Biochemist: The target is a Rieske domain-containing protein from Marinilabiliales, possibly just one domain of it, and the binder is a nanobody.

Target sequence: MKLNRRKFIKRTLIALATVEAFFLLRGSVNKVDTSSGTTELFNAGKATAFDKNKLYPFLTGQFFLKRFEDGGFLAMSFKCTHLGCVVNTNSKTGGFNCPCHASQFNKFGEVLSAPATRPLDYFPITIEKGELLIDTRKPIRRSSFNKSQLTYL

Starting nanobody: EVQLLESGGGLVQAGDSLRLSCAASGRTSSIYTMGWFRQAPGKEREFVAAILLLVGFAYYADSVKGRFTISRDNAKNTVYLQMNSLKPEDTAIYYCAADVNAPDFVPSKPEDYNYWGQGTQVTVSS

The two are predicted to dock like this:
């Protein structure tokens, strides 16, 4: 949960109040990653917040999280595997359509029509204290969907 | 600055359909989500539907699922709300809203939205 958009304004005000302490650090900023509860991982929140057979887009992480009927989770990249355009969701099929060259993908991210030739990448998921942590820096290429790609509670 | 202009409201009978439009102007490239809220007399503003513009993902309040459809035309910076099978309890002022922050999760509360239109009245008579 949470990129706090309003926190940015408060941070600016706090930074002004500490300007005397930072004269040696002019132009240097140590950004706090507020989008994750674990360093370098995207925290999607409690696994119990996600219903089966529903898709959950995370724009800042650039992935779709899906919990399938058997309870398994998959974090699928937004990026079409042809040339990297962002795919659109298709609510009728549960799949995805690329607007650039009309590639189509099913609900598992597998190709239904060219020009894409492989499924959408997925990201590793780790579960800690019931929360889903997604490593968005490690897209995993695949040739097909299989259940070993799902993460279970 | 983002400006939102709603249109398409009116008086209809129960069971009828109506299509609302919301055209965005100004700094439209900053918009991540556009949505619809409604406010009936004496009630708080409530979420109706929204769409994430980048991926075309639409989501709805339970009270309108199956009857209302939100869609977008990114080339025109416009979203539409197709309202079918209207009921008297759908009577309200319908407001278009835009969120210019990148959401981690789908925004569904009025405070999640930065810009608002002036609203368009929808009245459904029995």
């Amino acid at each position: 949960m949470k990129l706090n958009r309003r926190k940015f304004i408060k941070r600016t005000l706090i930074a002004l109040a500490t300007v005397e302490a930072f004269f040696l650090l002019r132009g240097s900023v140590n950004k706090v990653d507020t989008s994750s509860g674990t360093t370098e991982l995207f925290n999607a929140g409690k696994a119990t917040a996600f219903d089966k057979n529903k898709l959950y887009p995370f724009l800042t992480g650039q992935f779709f999280l899906k919990r399938f009927e058997d309870g398994g989770f998959l974090a699928m990249s937004f990026k079409c595997t042809h040339l990297g355009c962002v795919v659109n969701t298709n609510s009728k099929t549960g799949g995805f359509n690329c607007p650039c060259h009309a590639s189509q993908f099913n609900k598992f991210g597998e190709v239904l029509s060219a020009p894409a030739t492989r499924p959408l990448d997925y990201f590793p998921i780790t579960i800690e204290k019931g929360e889903l942590l997604i490593d968005t820096r490690k897209p995993i290429r695949r040739s097909s969907f299989n259940k070993s790609q799902l993460t279970y509670l | 600055e983002v400006q939102l202009l709603e249109s398409g409201g009116g008086l209809v009978q129960a069971g009828d359909s109506l299509r609302l439009s919301c055209a965005a102007s100004g700094r439209t490239s900053s918009i991540y989500t556009m949505g619809w809220f409604r406010q009936a007399p004496g009630k708080e503003r409530e979420f109706v539907a929204a769409i994430l513009l980048l991926v075309g993902f639409a989501y709805y309040a339970d009270s309108v699922k199956g009857r209302f459809t939100i869609s977008r035309d990114n080339a025109k910076n416009t979203v539409y709300l197709q309202m079918n099978s209207l009921k008297p309890e759908d009577t309200a002022i319908y407001y278009c809203a835009a969120d210019v922050n990148a959401p981690d999760f789908v925004p569904s509360k009025p405070e999640d939205y930065n810009y608002w239109g002036q609203g368009t009245q929808v009245t459904v008579s029995s």

Where does it sit?

Structural biologist: On a largely hydrophobic patch formed by target residues L55 to T60, F64, F78 and V86 to T89. Numbering each chain sequentially, the nanobody's CDR2 contributes L52, L54, V55 and F57, while CDR3 reaches target L59 and T60 through P103 and D104. All the structures and binding effects here are computed, not measured.

Biochemist: What does A102→L/F105→L do in CDR3?

Structural biologist: It brings a predicted gain and becomes the running best. Alanine only grazes target T60, whereas L102 rests against L59 and T60. F105 has no stable partner, but L105 meets target Y56 and F58, and the nanobody's D104 now packs against T60 too. Better hydrophobic coverage is a plausible reason, though this variant cannot divide the credit.

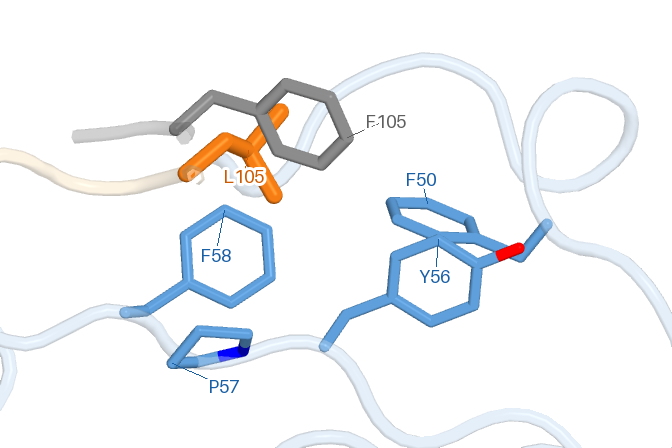
F105→L near target Y56 and F58, with the old side chain gray, the new one orange and target residues blue. Here and below, any dashes link polar atoms that lie close in one sampled model; the text goes by what most predictions agree on, which may be fewer bonds.

Biochemist: And L52→K, in CDR2?

Structural biologist: That ranks far worse. Leucine lies against target P57 and L59; with lysine, no reliable binding pose emerges. Putting a charge against these nonpolar side chains is probably costly.

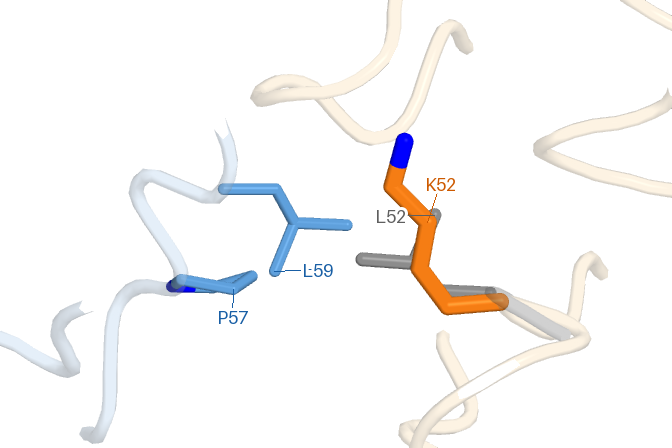
L52→K laid onto the earlier pose, near target P57 and L59.

Biochemist: How about L54→I?

Structural biologist: It ranks worse. Leucine touches target F78 and V86, but isoleucine keeps only V86. The two are equal in size, so branching nearer the backbone may be what costs the F78 contact.

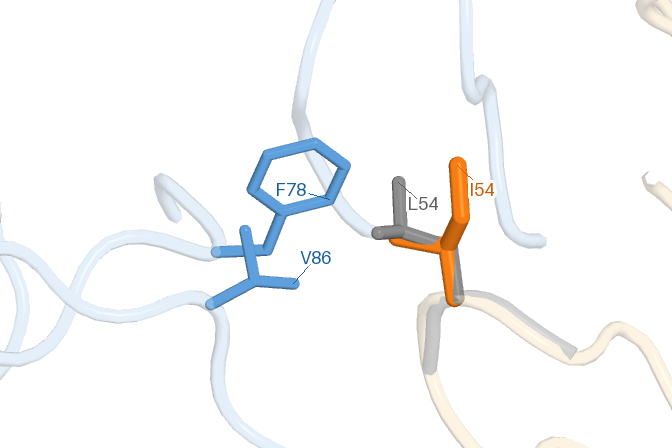
L54→I beside target F78 and V86.

Biochemist: What happens with L102→R/D104→T?

Structural biologist: A large predicted loss. Arginine keeps target T60 but gives up L59. D104 packs against F58 and T60 and hydrogen-bonds to T60, including its backbone, whereas threonine merely brushes P57. The pose also moves, and either swap could be responsible.

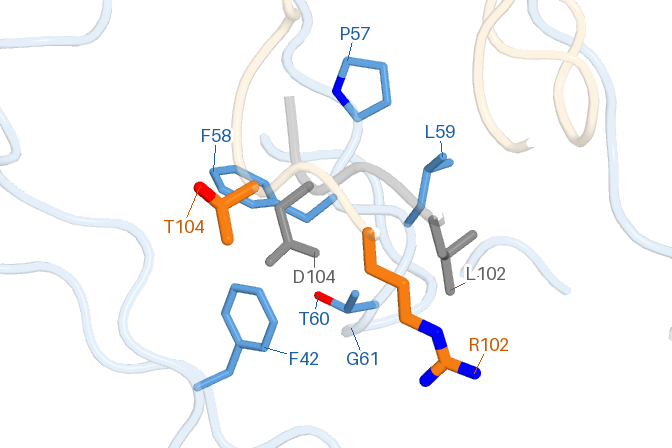
L102→R/D104→T beside target P57, F58, L59 and T60.

Biochemist: And L54→F/L105→M?

Structural biologist: This pair also ranks far worse. Phenylalanine retains both of leucine's partners, target F78 and V86. Methionine holds neither Y56 nor F58, and D104 stops packing against T60. That suggests a looser CDR3, but the extra bulk at 54 could contribute.

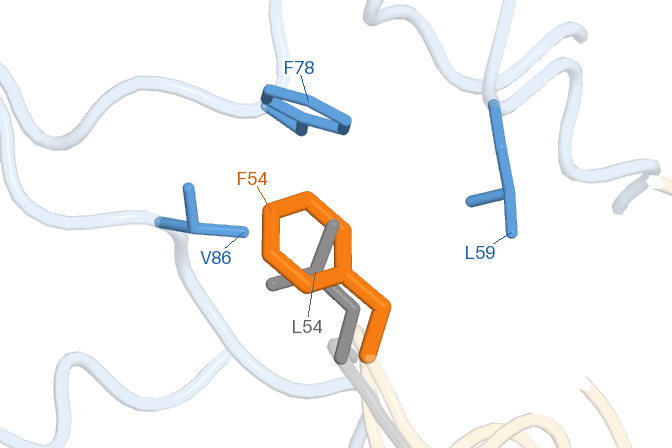
L54→F near target L59, F78 and V86.

Biochemist: What does V55→I give?

Structural biologist: The predicted loss is large. Valine contacts target L59 and F64, and its backbone hydrogen-bonds to that of T89. Isoleucine keeps these and adds P57 and F78, but the nanobody shifts, L54 loses F78, and D104 loses its packing on T60. One extra carbon seems to gain local contacts at the expense of others.

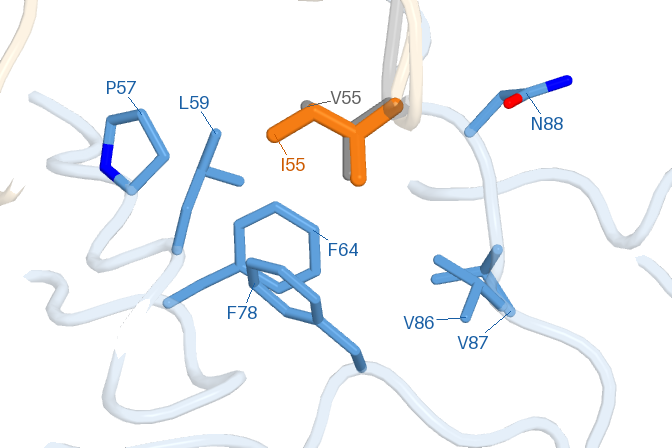
V55→I with the old binder laid onto the new pose, near target P57, L59, F64 and F78.

Biochemist: What about V106→F, in CDR3?

Structural biologist: It ranks far better and is the new running best. Valine scarcely reaches target P57, while phenylalanine lies against K54, Y56 and P57. An aromatic ring suits tyrosine and proline neighbours, and it probably covers surface that valine leaves exposed.

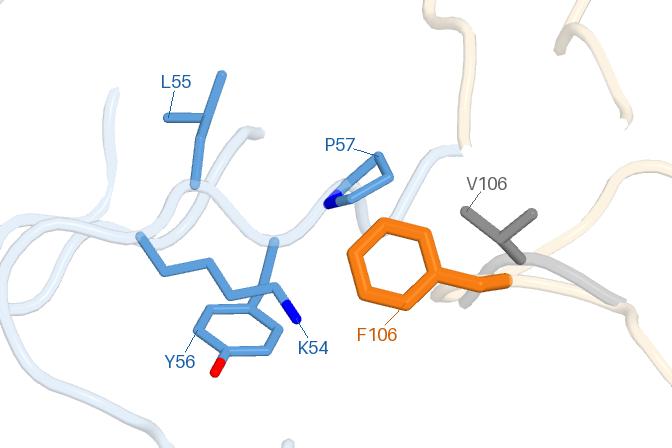
V106→F beside target K54, Y56 and P57.

Biochemist: On that background, how does L102→K fare?

Structural biologist: It ranks far worse. Lysine still touches target L59 and T60, and V55 picks up F78. However, P103 and D104 lose their hydrogen bonds to the backbone of L59, and D104 no longer packs against T60. A flexible, charged side chain apparently supports this loop less well than leucine.

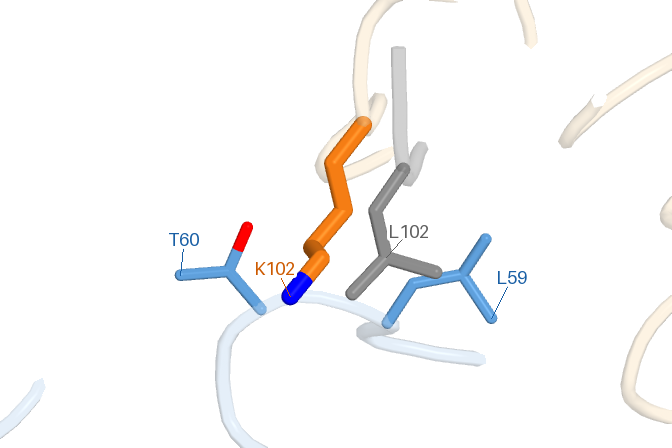
L102→K beside target L59 and T60.

Biochemist: And L102→A, restoring the starting residue?

Structural biologist: Another large predicted loss. Alanine lets go of target L59 and hardly reaches T60. The pose changes, and although V55 gains F78, both V55 and P103 lose contact with L59. This single swap shows that leucine matters here in its own right, probably by seating the loop.

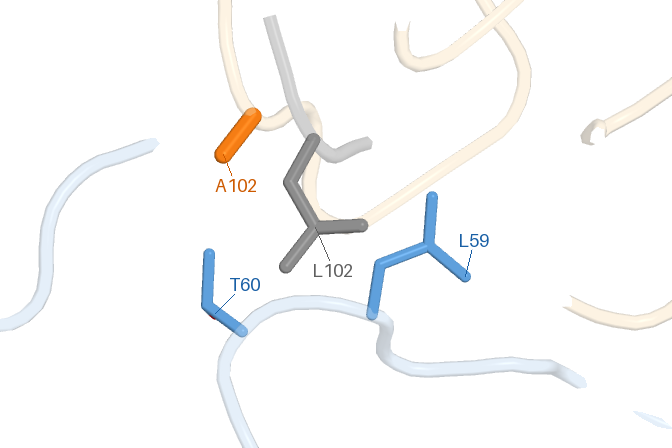
L102→A beside target L59 and T60.

Biochemist: What comes of G56→N/F106→Q?

Structural biologist: The variant ranks worse. Glycine only skims target N88 and T89, whereas asparagine packs against N88 and makes a backbone hydrogen bond to T89. Glutamine trades the ring's packing for faint contacts with L55, Y56 and P57. The pose shifts, framework R72 loses its hydrogen bond to N88, and nanobody K65 approaches the similarly charged target K54. Losing the ring is a likely cost, but neither swap is isolated.

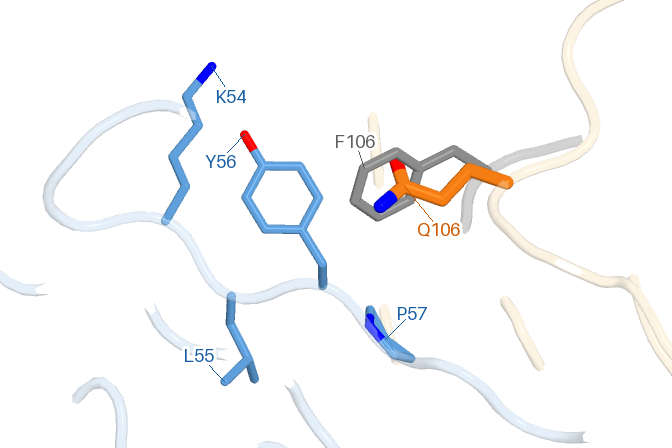
F106→Q near target K54, L55, Y56 and P57.

Biochemist: How does L52→F compare?

Structural biologist: It ranks far worse than the running best. Leucine's fit against target P57 and L59 gives way to no dependable pose. Being hydrophobic is evidently not enough, and the ring may be too bulky.

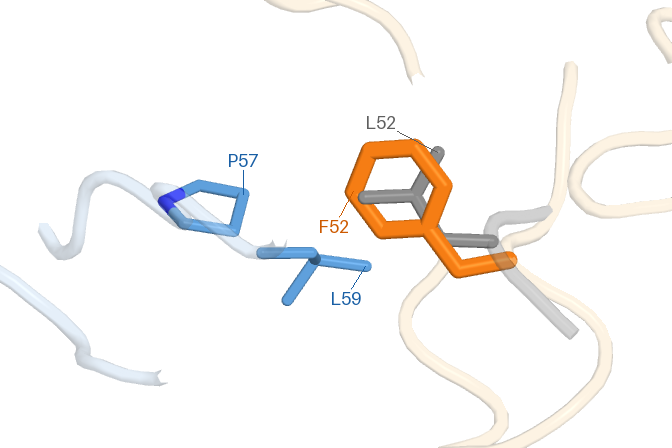
L52→F laid onto the earlier pose, near target P57 and L59.

Biochemist: And F57→Y?

Structural biologist: There is a large predicted loss. Tyrosine keeps phenylalanine's contacts with target L55, P57 and T89, and adds a hydrogen bond to the L55 backbone. But the pose moves: P103 loses its backbone bond to L59, D104 its packing on T60, and L105 its contact with Y56. Accommodating the hydroxyl may pull CDR3 out of place.

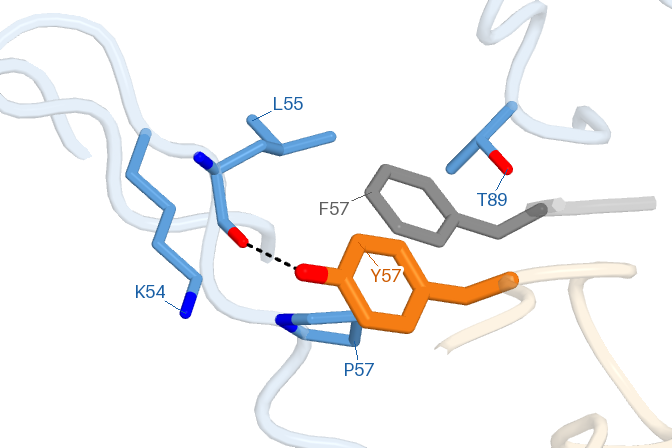
F57→Y beside target L55, P57 and T89.

Biochemist: What does V55→W do?

Structural biologist: It ranks far worse. Valine fits against target L59 and F64 with its backbone paired to T89, but tryptophan yields no trustworthy pose. Together with isoleucine, this suggests there is little spare room.

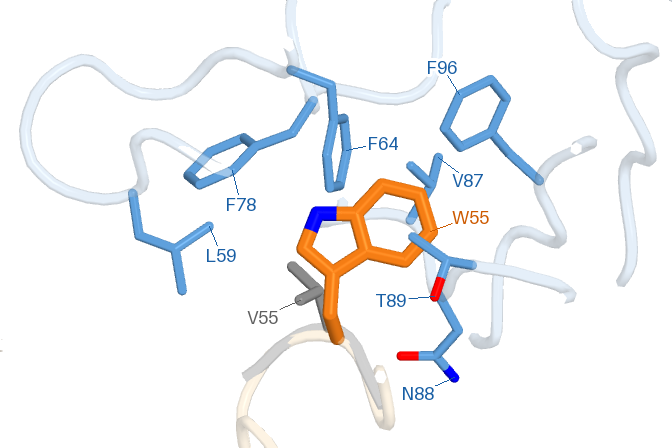
V55→W laid onto the earlier pose, near target L59, F64, F78 and T89.

Biochemist: And D104→E/L105→F?

Structural biologist: Together they give a large predicted loss. Aspartate hydrogen-bonds to target L59 and T60, while the longer glutamate only brushes F58 and T60. Phenylalanine keeps F58 but loses leucine's Y56 contact and backbone bond to P57. V55 gains F78, yet P103 loses its bond to L59, F106 leaves target K54, and K65 nears that lysine. Keeping charge and hydrophobicity seems insufficient when the shapes change, though the blame cannot be divided.

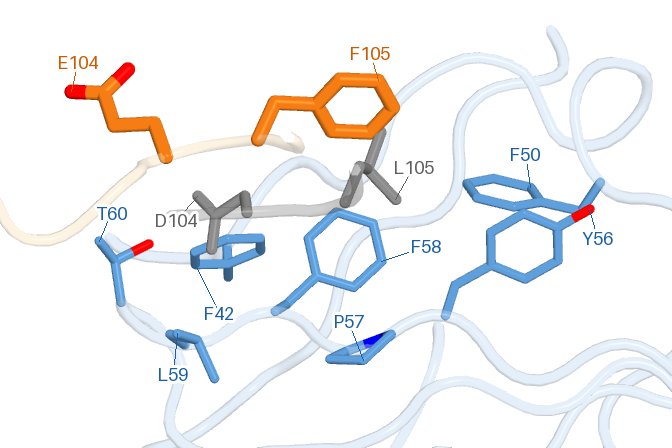
D104→E/L105→F near target Y56, P57, F58, L59 and T60.

Biochemist: What about L52→P?

Structural biologist: Proline ranks far worse, with no convincing pose. It lacks leucine's reach toward target P57 and L59 and constrains the backbone, and either could matter. Three quite different replacements now point to a need for leucine's shape.

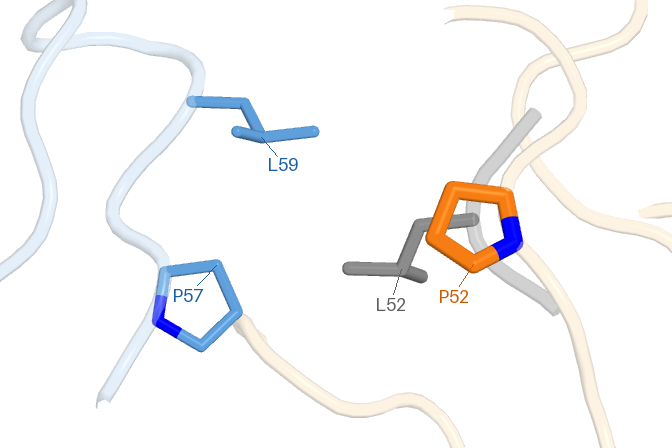
L52→P laid onto the earlier pose, near target P57 and L59.

Biochemist: And F57→M?

Structural biologist: That is a predicted gain, and the swap is kept. Methionine touches the same target residues as phenylalanine: L55, P57 and T89. Elsewhere, R72 loses its hydrogen bond to N88 and F106 loses K54, so the contacts do not explain the gain. A flexible chain might simply fit more easily than either ring.

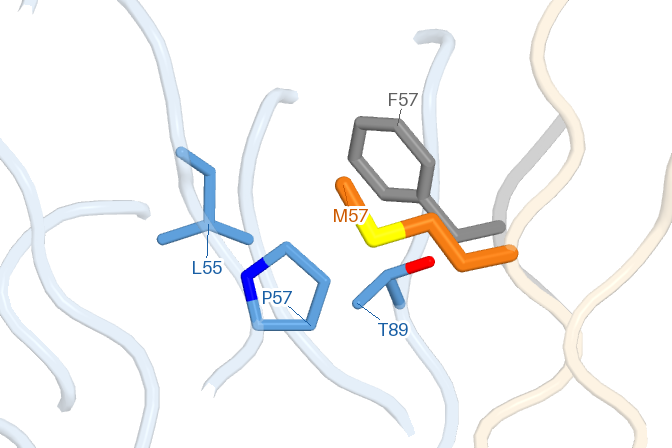
F57→M beside target L55, P57 and T89.

Biochemist: Which design comes out best overall?

Structural biologist: The one carrying F57→M/A102→L/F105→L/V106→F, which ranks far better than the start and has a confidently predicted interface.

Final nanobody: EVQLLESGGGLVQAGDSLRLSCAASGRTSSIYTMGWFRQAPGKEREFVAAILLLVGMAYYADSVKGRFTISRDNAKNTVYLQMNSLKPEDTAIYYCAADVNLPDLFPSKPEDYNYWGQGTQVTVSS

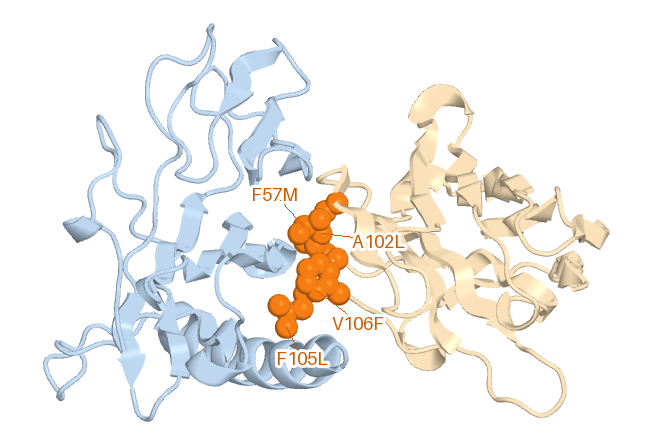
The whole final complex, with the target pale blue, the binder pale orange and side chains that differ from the start as orange spheres.

Biochemist: So what does this target want from a binder?

Structural biologist: The predictions favor closely fitted hydrophobic side chains around target P57 and L59. In CDR2, that means leucine at 52 against P57, leucine at 54 against F78 and V86, a compact valine at 55 against L59 and F64, and methionine at 57 across L55, P57 and T89.

In CDR3, they favor leucine at 102 on L59 and T60, and phenylalanine at 106 on Y56 and P57. P103, D104 and L105 hydrogen-bond along target P57 to T60, with L105 also covering Y56 and F58, although 103 is never varied and 104 and 105 change only in paired swaps. The final model also has salt bridges from nanobody D99 and D112 to target R6 and K7, which no swap tests.

They disfavor lysine, phenylalanine or proline at 52, isoleucine at 54, extra bulk at 55, tyrosine at 57, and alanine or lysine at 102. An added contact or hydrogen bond is not expected to help if it disturbs CDR3's hold on L59 and T60.